# Editing a minibinder against a DUF5069 protein

Our target was a DUF5069 domain-containing protein from Nitrospinaceae: MQVLDLTKEYPRSPKDSMCGLVHIPRMIDKARAFREHKLGEYIFPCPLDKLVLNFMRVDEIEFADKAYALSETAFAEWLEDTLKIKSAAEKEFINRQILGRKPDNEDRLKYFVDIRNRIDPSRTDIITWVGLLDLEEGH

We began with this 63-residue minibinder: MELTKAQKEELKELYEDFKKIMSPEEIIEDFESESFEDLYSFVQGEEMFLLAKEFIIKLAKND

The site centred on a target helix, where Ala89 and Phe93 offered nonpolar surface among Glu90, Glu92, Arg96 and Gln97, with Phe55 nearby. The binder's third helix lay over Phe93, while its first ran past Arg96.

Every structure here was computed, and every effect on binding was judged from a model's assessment of the interface, with nothing measured. Each mutant was built on, and compared with, the best binder so far, which we'll call the template.

## Glu16Lys and Val43Ile

The binder's Glu16, in helix 1, had no steady partner, while Val43, in helix 3, rested on target Phe93 and Gln97. This mutant came out behind in the prediction. It could not be placed reliably, so no contacts explained why.

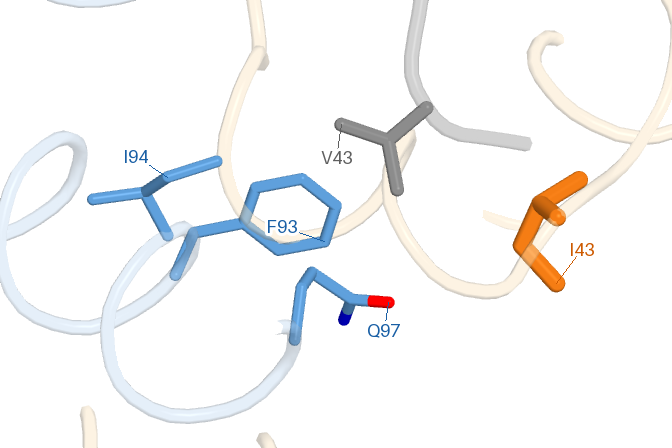
Val43Ile overlaid on the template's pose, with the old side chain gray, the new one orange, and target Phe93, Ile94 and Gln97 blue. In every panel, a dashed line is a polar contact in that particular model; the text counts only contacts that most of the models share.

## Glu13Leu and Phe36Leu

Glu13, in helix 1, formed a salt bridge with target Arg96, and Phe36, in helix 3, covered target Ala89, Glu90 and Phe93. Predicted affinity decreased. The binding mode became uncertain, perhaps through losing a charge pair, a broad aromatic surface, or both.

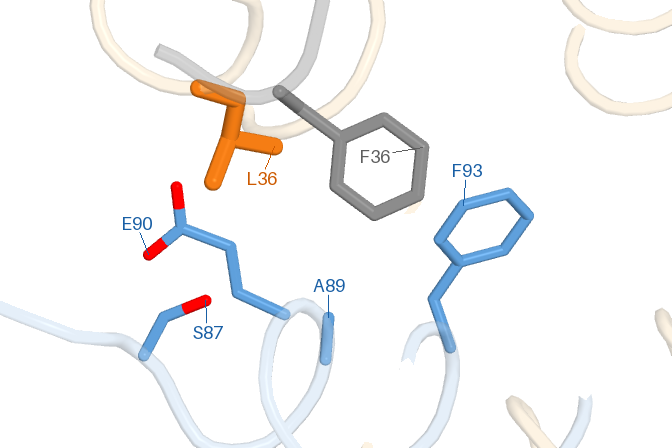
Phe36Leu overlaid on the template's pose, near target Ala89, Glu90 and Phe93.

## Met22Gln, Glu32Lys and Val43Ile

Met22, in a loop, leaned on target Ala89; Glu32, in helix 2, had no lasting contact; Val43 met target Phe93 and Gln97. The prediction came out about level, and the template stayed. Ile43 kept valine's partners, but Gln22 only grazed Ala89, which binder Asp30 and Phe36 no longer covered. Isoleucine therefore seemed tolerable at 43.

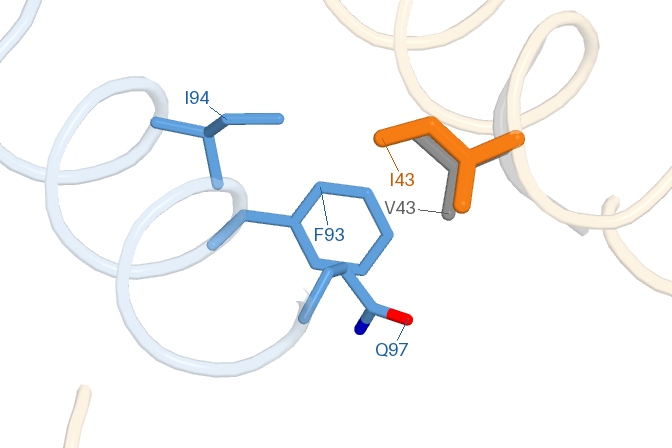
Val43Ile beside target Phe93, Ile94 and Gln97.

## Glu16Lys, Asp38Asn and Val43Ile

Neither Glu16 nor helix 3's Asp38 steadily touched the target, whereas Val43 lay against its Phe93 and Gln97. The mutant fell behind in the prediction, with no dependable placement. Both mutants carrying Lys16 had now lost, casting suspicion on that lysine, although it was never tested alone.

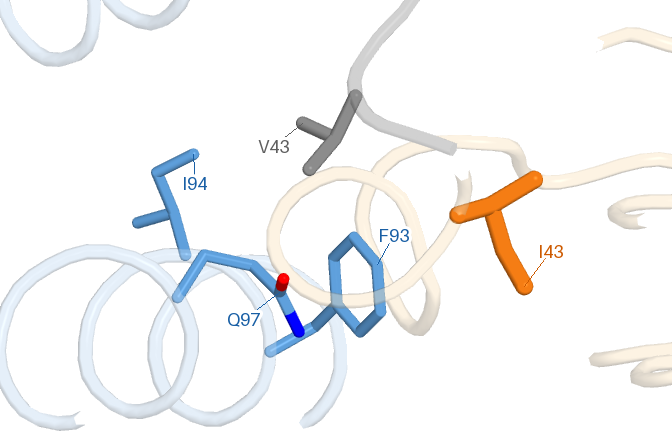
Val43Ile overlaid on the template's pose, near target Phe93, Ile94 and Gln97.

## Leu14Pro and Asp17Tyr

In helix 1, Leu14 pressed against target Arg96, while Asp17 paired with that arginine close to the target's negative Glu92. Predicted affinity dropped, and the docking was unclear. Proline lacks the backbone hydrogen that helical bonding needs, so it may have distorted the helix.

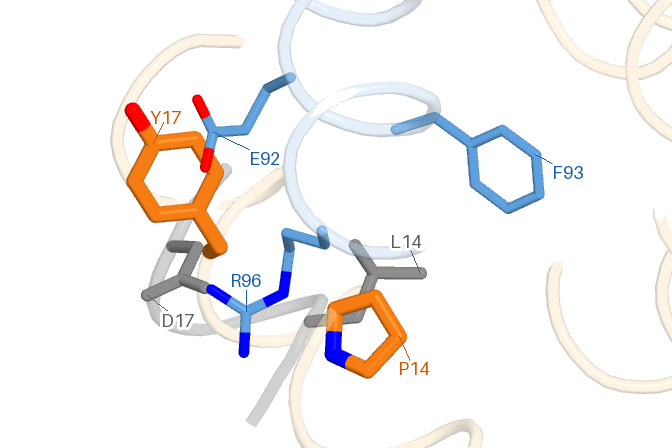
Asp17Tyr and Leu14Pro with target Glu92, Phe93 and Arg96.

## Ile21Asp, Phe42Tyr and Val43Asp

Ile21, in helix 1, touched target Ala88; in helix 3, Phe42 met target Asn54, and Val43 met Phe93 and Gln97. This combination came out behind in the prediction. No convincing complex emerged, plausibly because burying aspartate in place of a nonpolar side chain strips water from its charge.

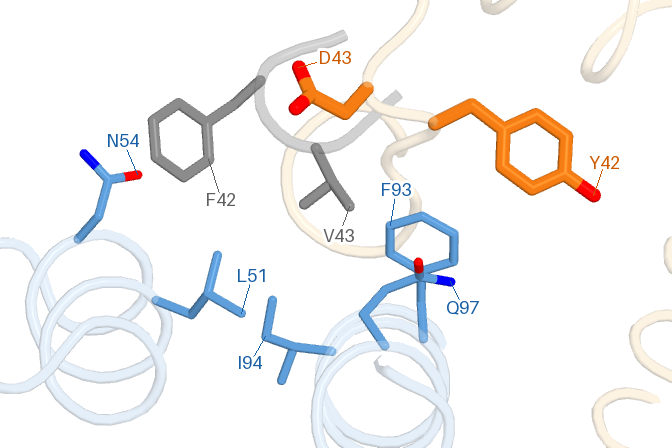
Val43Asp and Phe42Tyr overlaid on the template's pose, near target Asn54, Phe93 and Gln97.

## Ser41Thr, Phe42Glu and Val43Ile

Along helix 3, Ser41 had no regular partner, Phe42 rested on target Asn54, and Val43 on target Phe93 and Gln97. Predicted affinity increased, and all three edits entered the template. Glu42 made a salt bridge to target Arg57, Ile43 kept the same partners, and Thr41 stayed unengaged. The new charge pair was a likely contributor, though the larger isoleucine may also have helped.

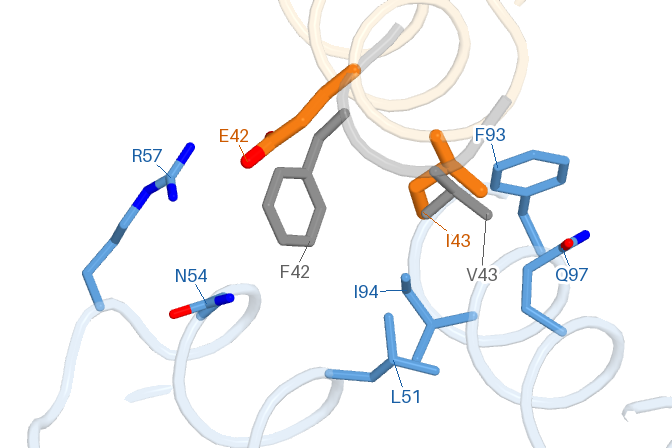
Val43Ile and Phe42Glu with target Asn54, Arg57, Phe93 and Gln97.

## Glu10Asp, Glu13Lys and Ile21Tyr

Back in helix 1, Glu10 brushed target Arg96 and Glu13 paired with it; Ile21 had met target Ala88 in the starting design. Predicted affinity decreased sharply, and the binder's position was unresolved. Lysine could have repelled the arginine, or the bulky tyrosine could have fitted poorly.

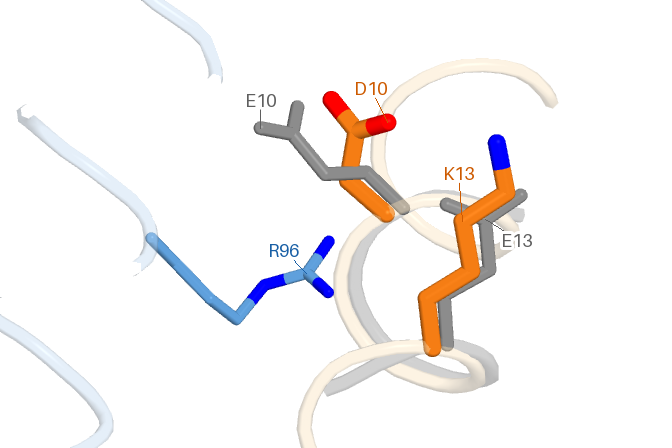
Glu10Asp and Glu13Lys overlaid on the template's pose, near target Arg96.

## Asp30Glu and Glu37Lys

Asp30, in helix 2, hydrogen-bonded to target Ser87 and lay on Ala89, while Glu37, in helix 3, had no steady contact. The mutant came out far ahead in the prediction and became the template.

The contacts did little to explain this. Glu30 kept both partners but approached the target's like-charged Glu90, Lys37 found no partner, and binder Phe36 lost its Ala89 packing and a backbone hydrogen bond to Glu90. Conceivably, reversing the charge at 37 eased longer-range repulsion around this acidic binder.

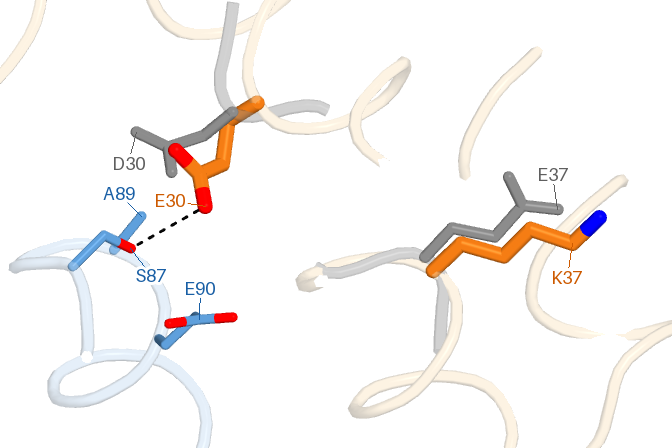
Asp30Glu and Glu37Lys with target Ser87, Ala89 and Glu90.

## Asp17Glu and Glu42Leu

Both old residues made salt bridges: Asp17 to target Arg96, near Glu92, and Glu42 to target Arg57. There was a large decrease in predicted affinity. Both bridges vanished, Glu17 pressed against the negative Glu92, and Leu42 merely skimmed target Asn54. Giving up attraction while keeping repulsion probably accounted for the loss.

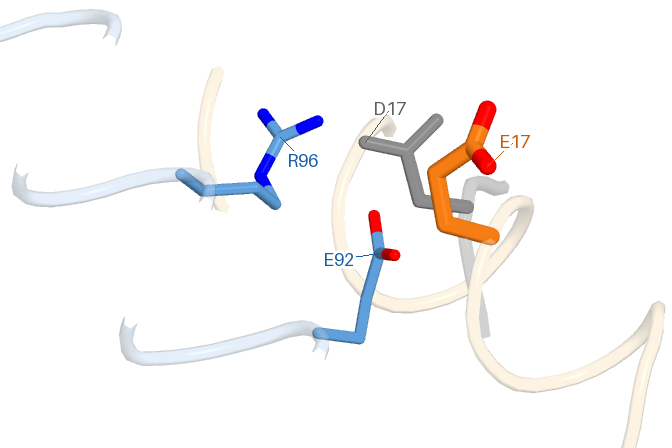
Asp17Glu beside target Glu92 and Arg96.

## Glu10Leu, Ser35Leu and Ile43Thr

In this template Glu10 bridged to target Arg96, Ser35 in helix 3 hydrogen-bonded to target Glu90, and Ile43 covered target Phe93 and Gln97. The prediction put the mutant far behind, without a trustworthy arrangement. Leucine side chains can make neither polar interaction, and threonine offers less nonpolar surface, so any of the three might have hurt.

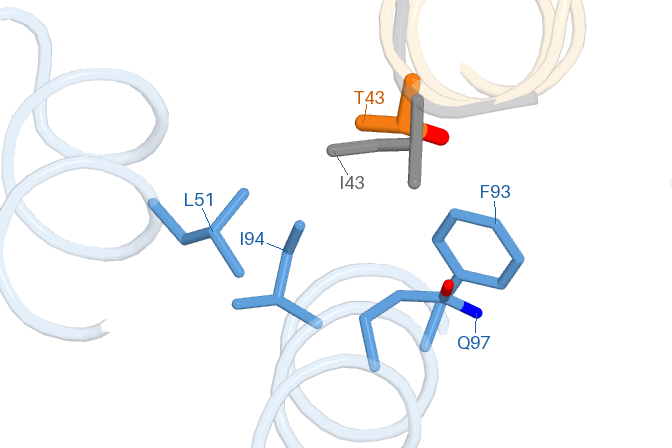
Ile43Thr among target Leu51, Phe93, Ile94 and Gln97.

## Asp17Trp and Glu30Thr

Asp17 paired with target Arg96 but sat near Glu92; Glu30 engaged target Ser87 and Ala89 but sat near Glu90. Predicted affinity rose, and both edits were carried forward.

Trp17 lay against Glu92, and Thr30 just reached Ala89. Elsewhere, binder Phe36 regained target Ala89, while binder Glu13 lost its bridge to Arg96, and Leu14 and Phe18 lost their packing against Phe93 and Glu92, respectively. Removing two acids from beside target acids, and adding a broad ring, may have outweighed those losses.

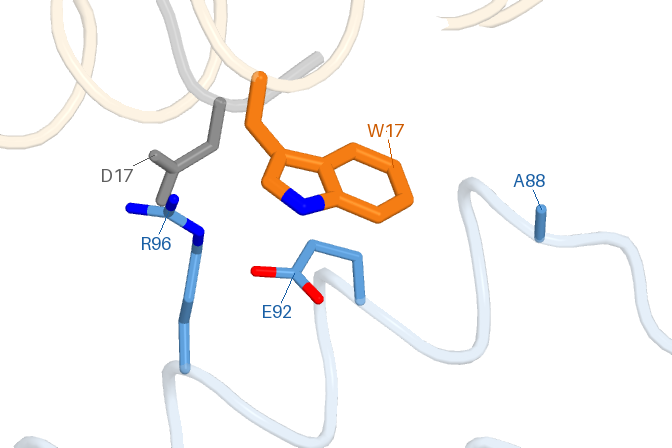
Asp17Trp with target Ala88, Glu92 and Arg96.

## Leu14Glu and Tyr40Thr

Leu14 rested on target Arg96, and Tyr40, in helix 3, on target Phe93. Predicted affinity fell steeply, leaving no clear binding geometry. Glutamate can pair with arginine, but leucine perhaps served better by covering its hydrocarbon stem, and threonine was probably too small to replace a ring.

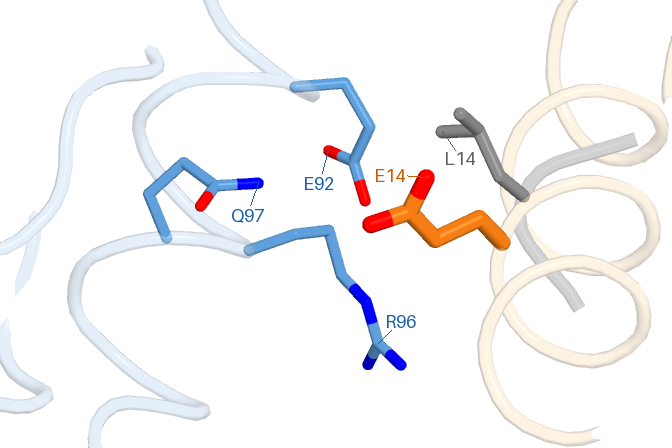
Leu14Glu near target Glu92, Arg96 and Gln97.

## Phe18Val and Phe36Leu

Phe18, in helix 1, and Phe36 both touched target Ala89, with Phe36 also spanning Glu90 and Phe93. This pair finished far behind in the prediction and could not be docked with confidence. Both mutants containing Leu36 had lost, suggesting that the ring mattered, although each carried another edit.

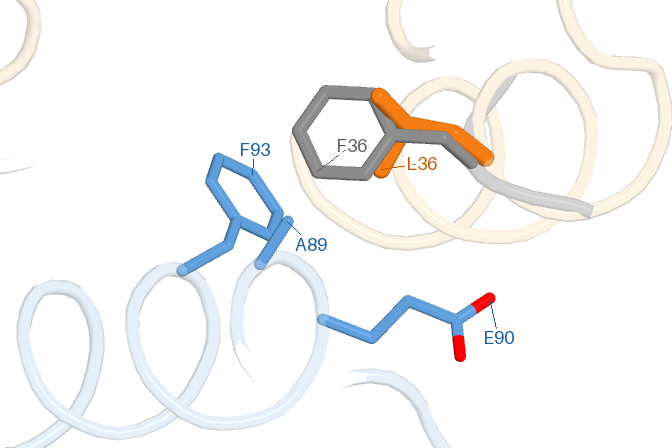
Phe36Leu overlaid on the template's pose, beside target Ala89, Glu90 and Phe93.

## Glu10Ile, Leu14Ile and Leu39Met

Glu10 grazed target Arg96 and Lys102, and Leu14 leaned on Arg96. Leu39, in helix 3, nestled among target Phe55, Glu90, Phe93 and Ile94. Predicted affinity decreased greatly.

Met39 kept those neighbours, but Ile10 had no steady partner and Ile14 only brushed Phe93. Binder Trp17 picked up Arg96, while Phe36 came off Ala89 and Glu90. The altered side-chain shapes may have unsettled the surrounding packing.

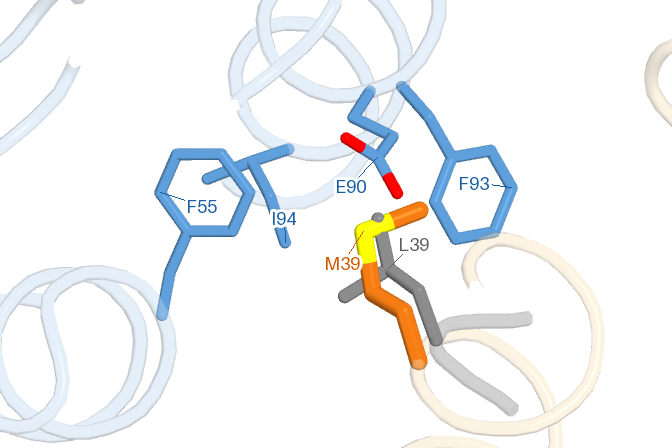
Leu39Met among target Phe55, Glu90, Phe93 and Ile94.

## Glu10Leu, Glu13Leu and Leu14Phe

Both glutamates lightly touched target Arg96, Glu10 also reached Lys102, and Leu14 sat against the arginine. The mutant came out far behind in the prediction. Neither new leucine engaged, although Phe14 met target Phe93 and Arg96. Binder Trp17 shifted from Glu92 to Arg96, Phe18 gained Glu92, Ile21 gained Ala88, and Phe36 lost Ala89. The added packing did not explain the result; perhaps the glutamates had supplied useful attraction at a distance.

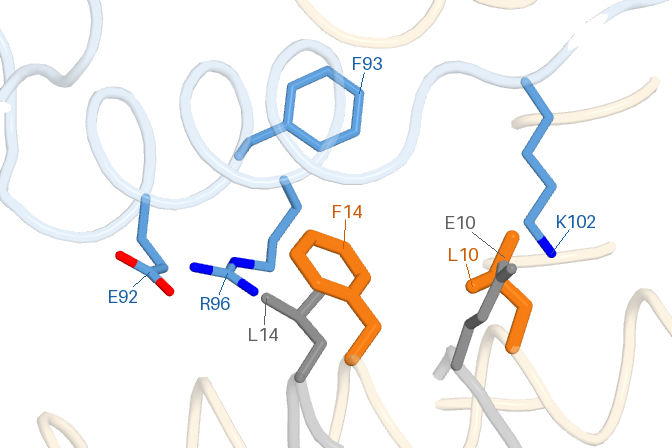
Leu14Phe and Glu10Leu with target Glu92, Phe93, Arg96 and Lys102.

## Phe36Tyr and Leu39Val

Both old residues touched target Glu90 and Phe93, with Phe36 also on Ala89, and Leu39 on Phe55 and Ile94. A steep decrease in predicted affinity followed, and the complex was poorly defined. Valine may have left a cavity, or tyrosine's hydroxyl may have lacked room.

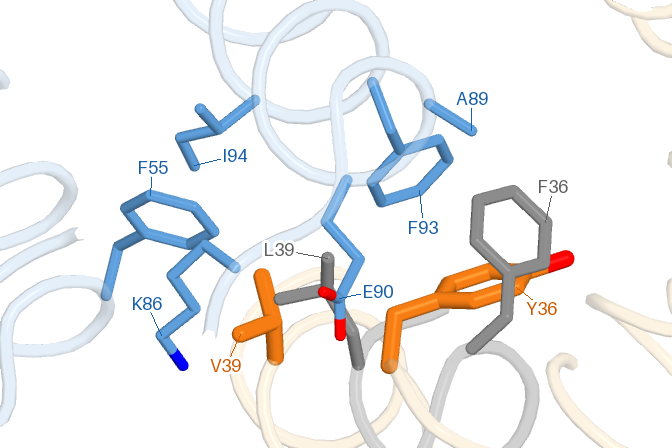
Leu39Val and Phe36Tyr with target Phe55, Ala89, Glu90, Phe93 and Ile94.

## What this target wanted

The best design carried Asp17Trp, Asp30Thr (by way of glutamate), Glu37Lys, Ser41Thr, Phe42Glu and Val43Ile. It came out far ahead of the start in the prediction, with a confidently modelled interface.

Its sequence was: MELTKAQKEELKELYEWFKKIMSPEEIIETFESESFKDLYTEIQGEEMFLLAKEFIIKLAKND

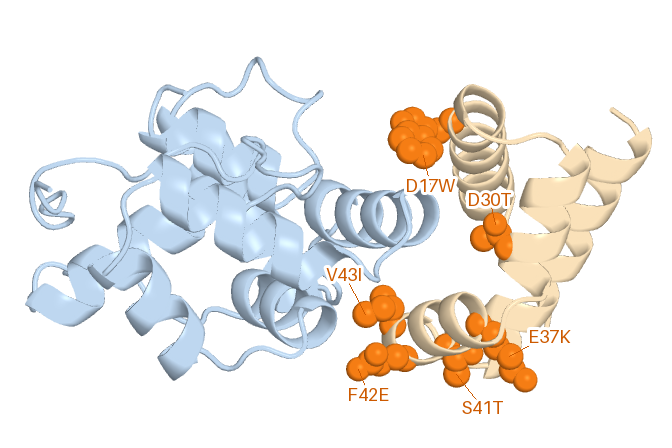
The whole final complex, with the target pale blue, the binder pale orange, and side chains that differ from the start as orange spheres.

The predictions favored a nonpolar core of binder Phe36, Leu39, Tyr40 and Ile43 around target Phe93. From helix 1, they favored Leu14 on target Arg96, with aromatic Trp17 and Phe18 on target Glu92 and Ala89. At the rim, they favored an acid at 42 facing target Arg57, alongside hydrogen bonds from binder Ser35 to Glu90 and from the unedited Gln44 to Gln97.

The predictions went against mutants that shrank the core or made it polar, replaced Leu14, or removed the acids at 10 and 13. Acids at 17 and 30, beside the target's glutamates, appeared dispensable. Because edits always came in groups, each of these preferences remained an inference.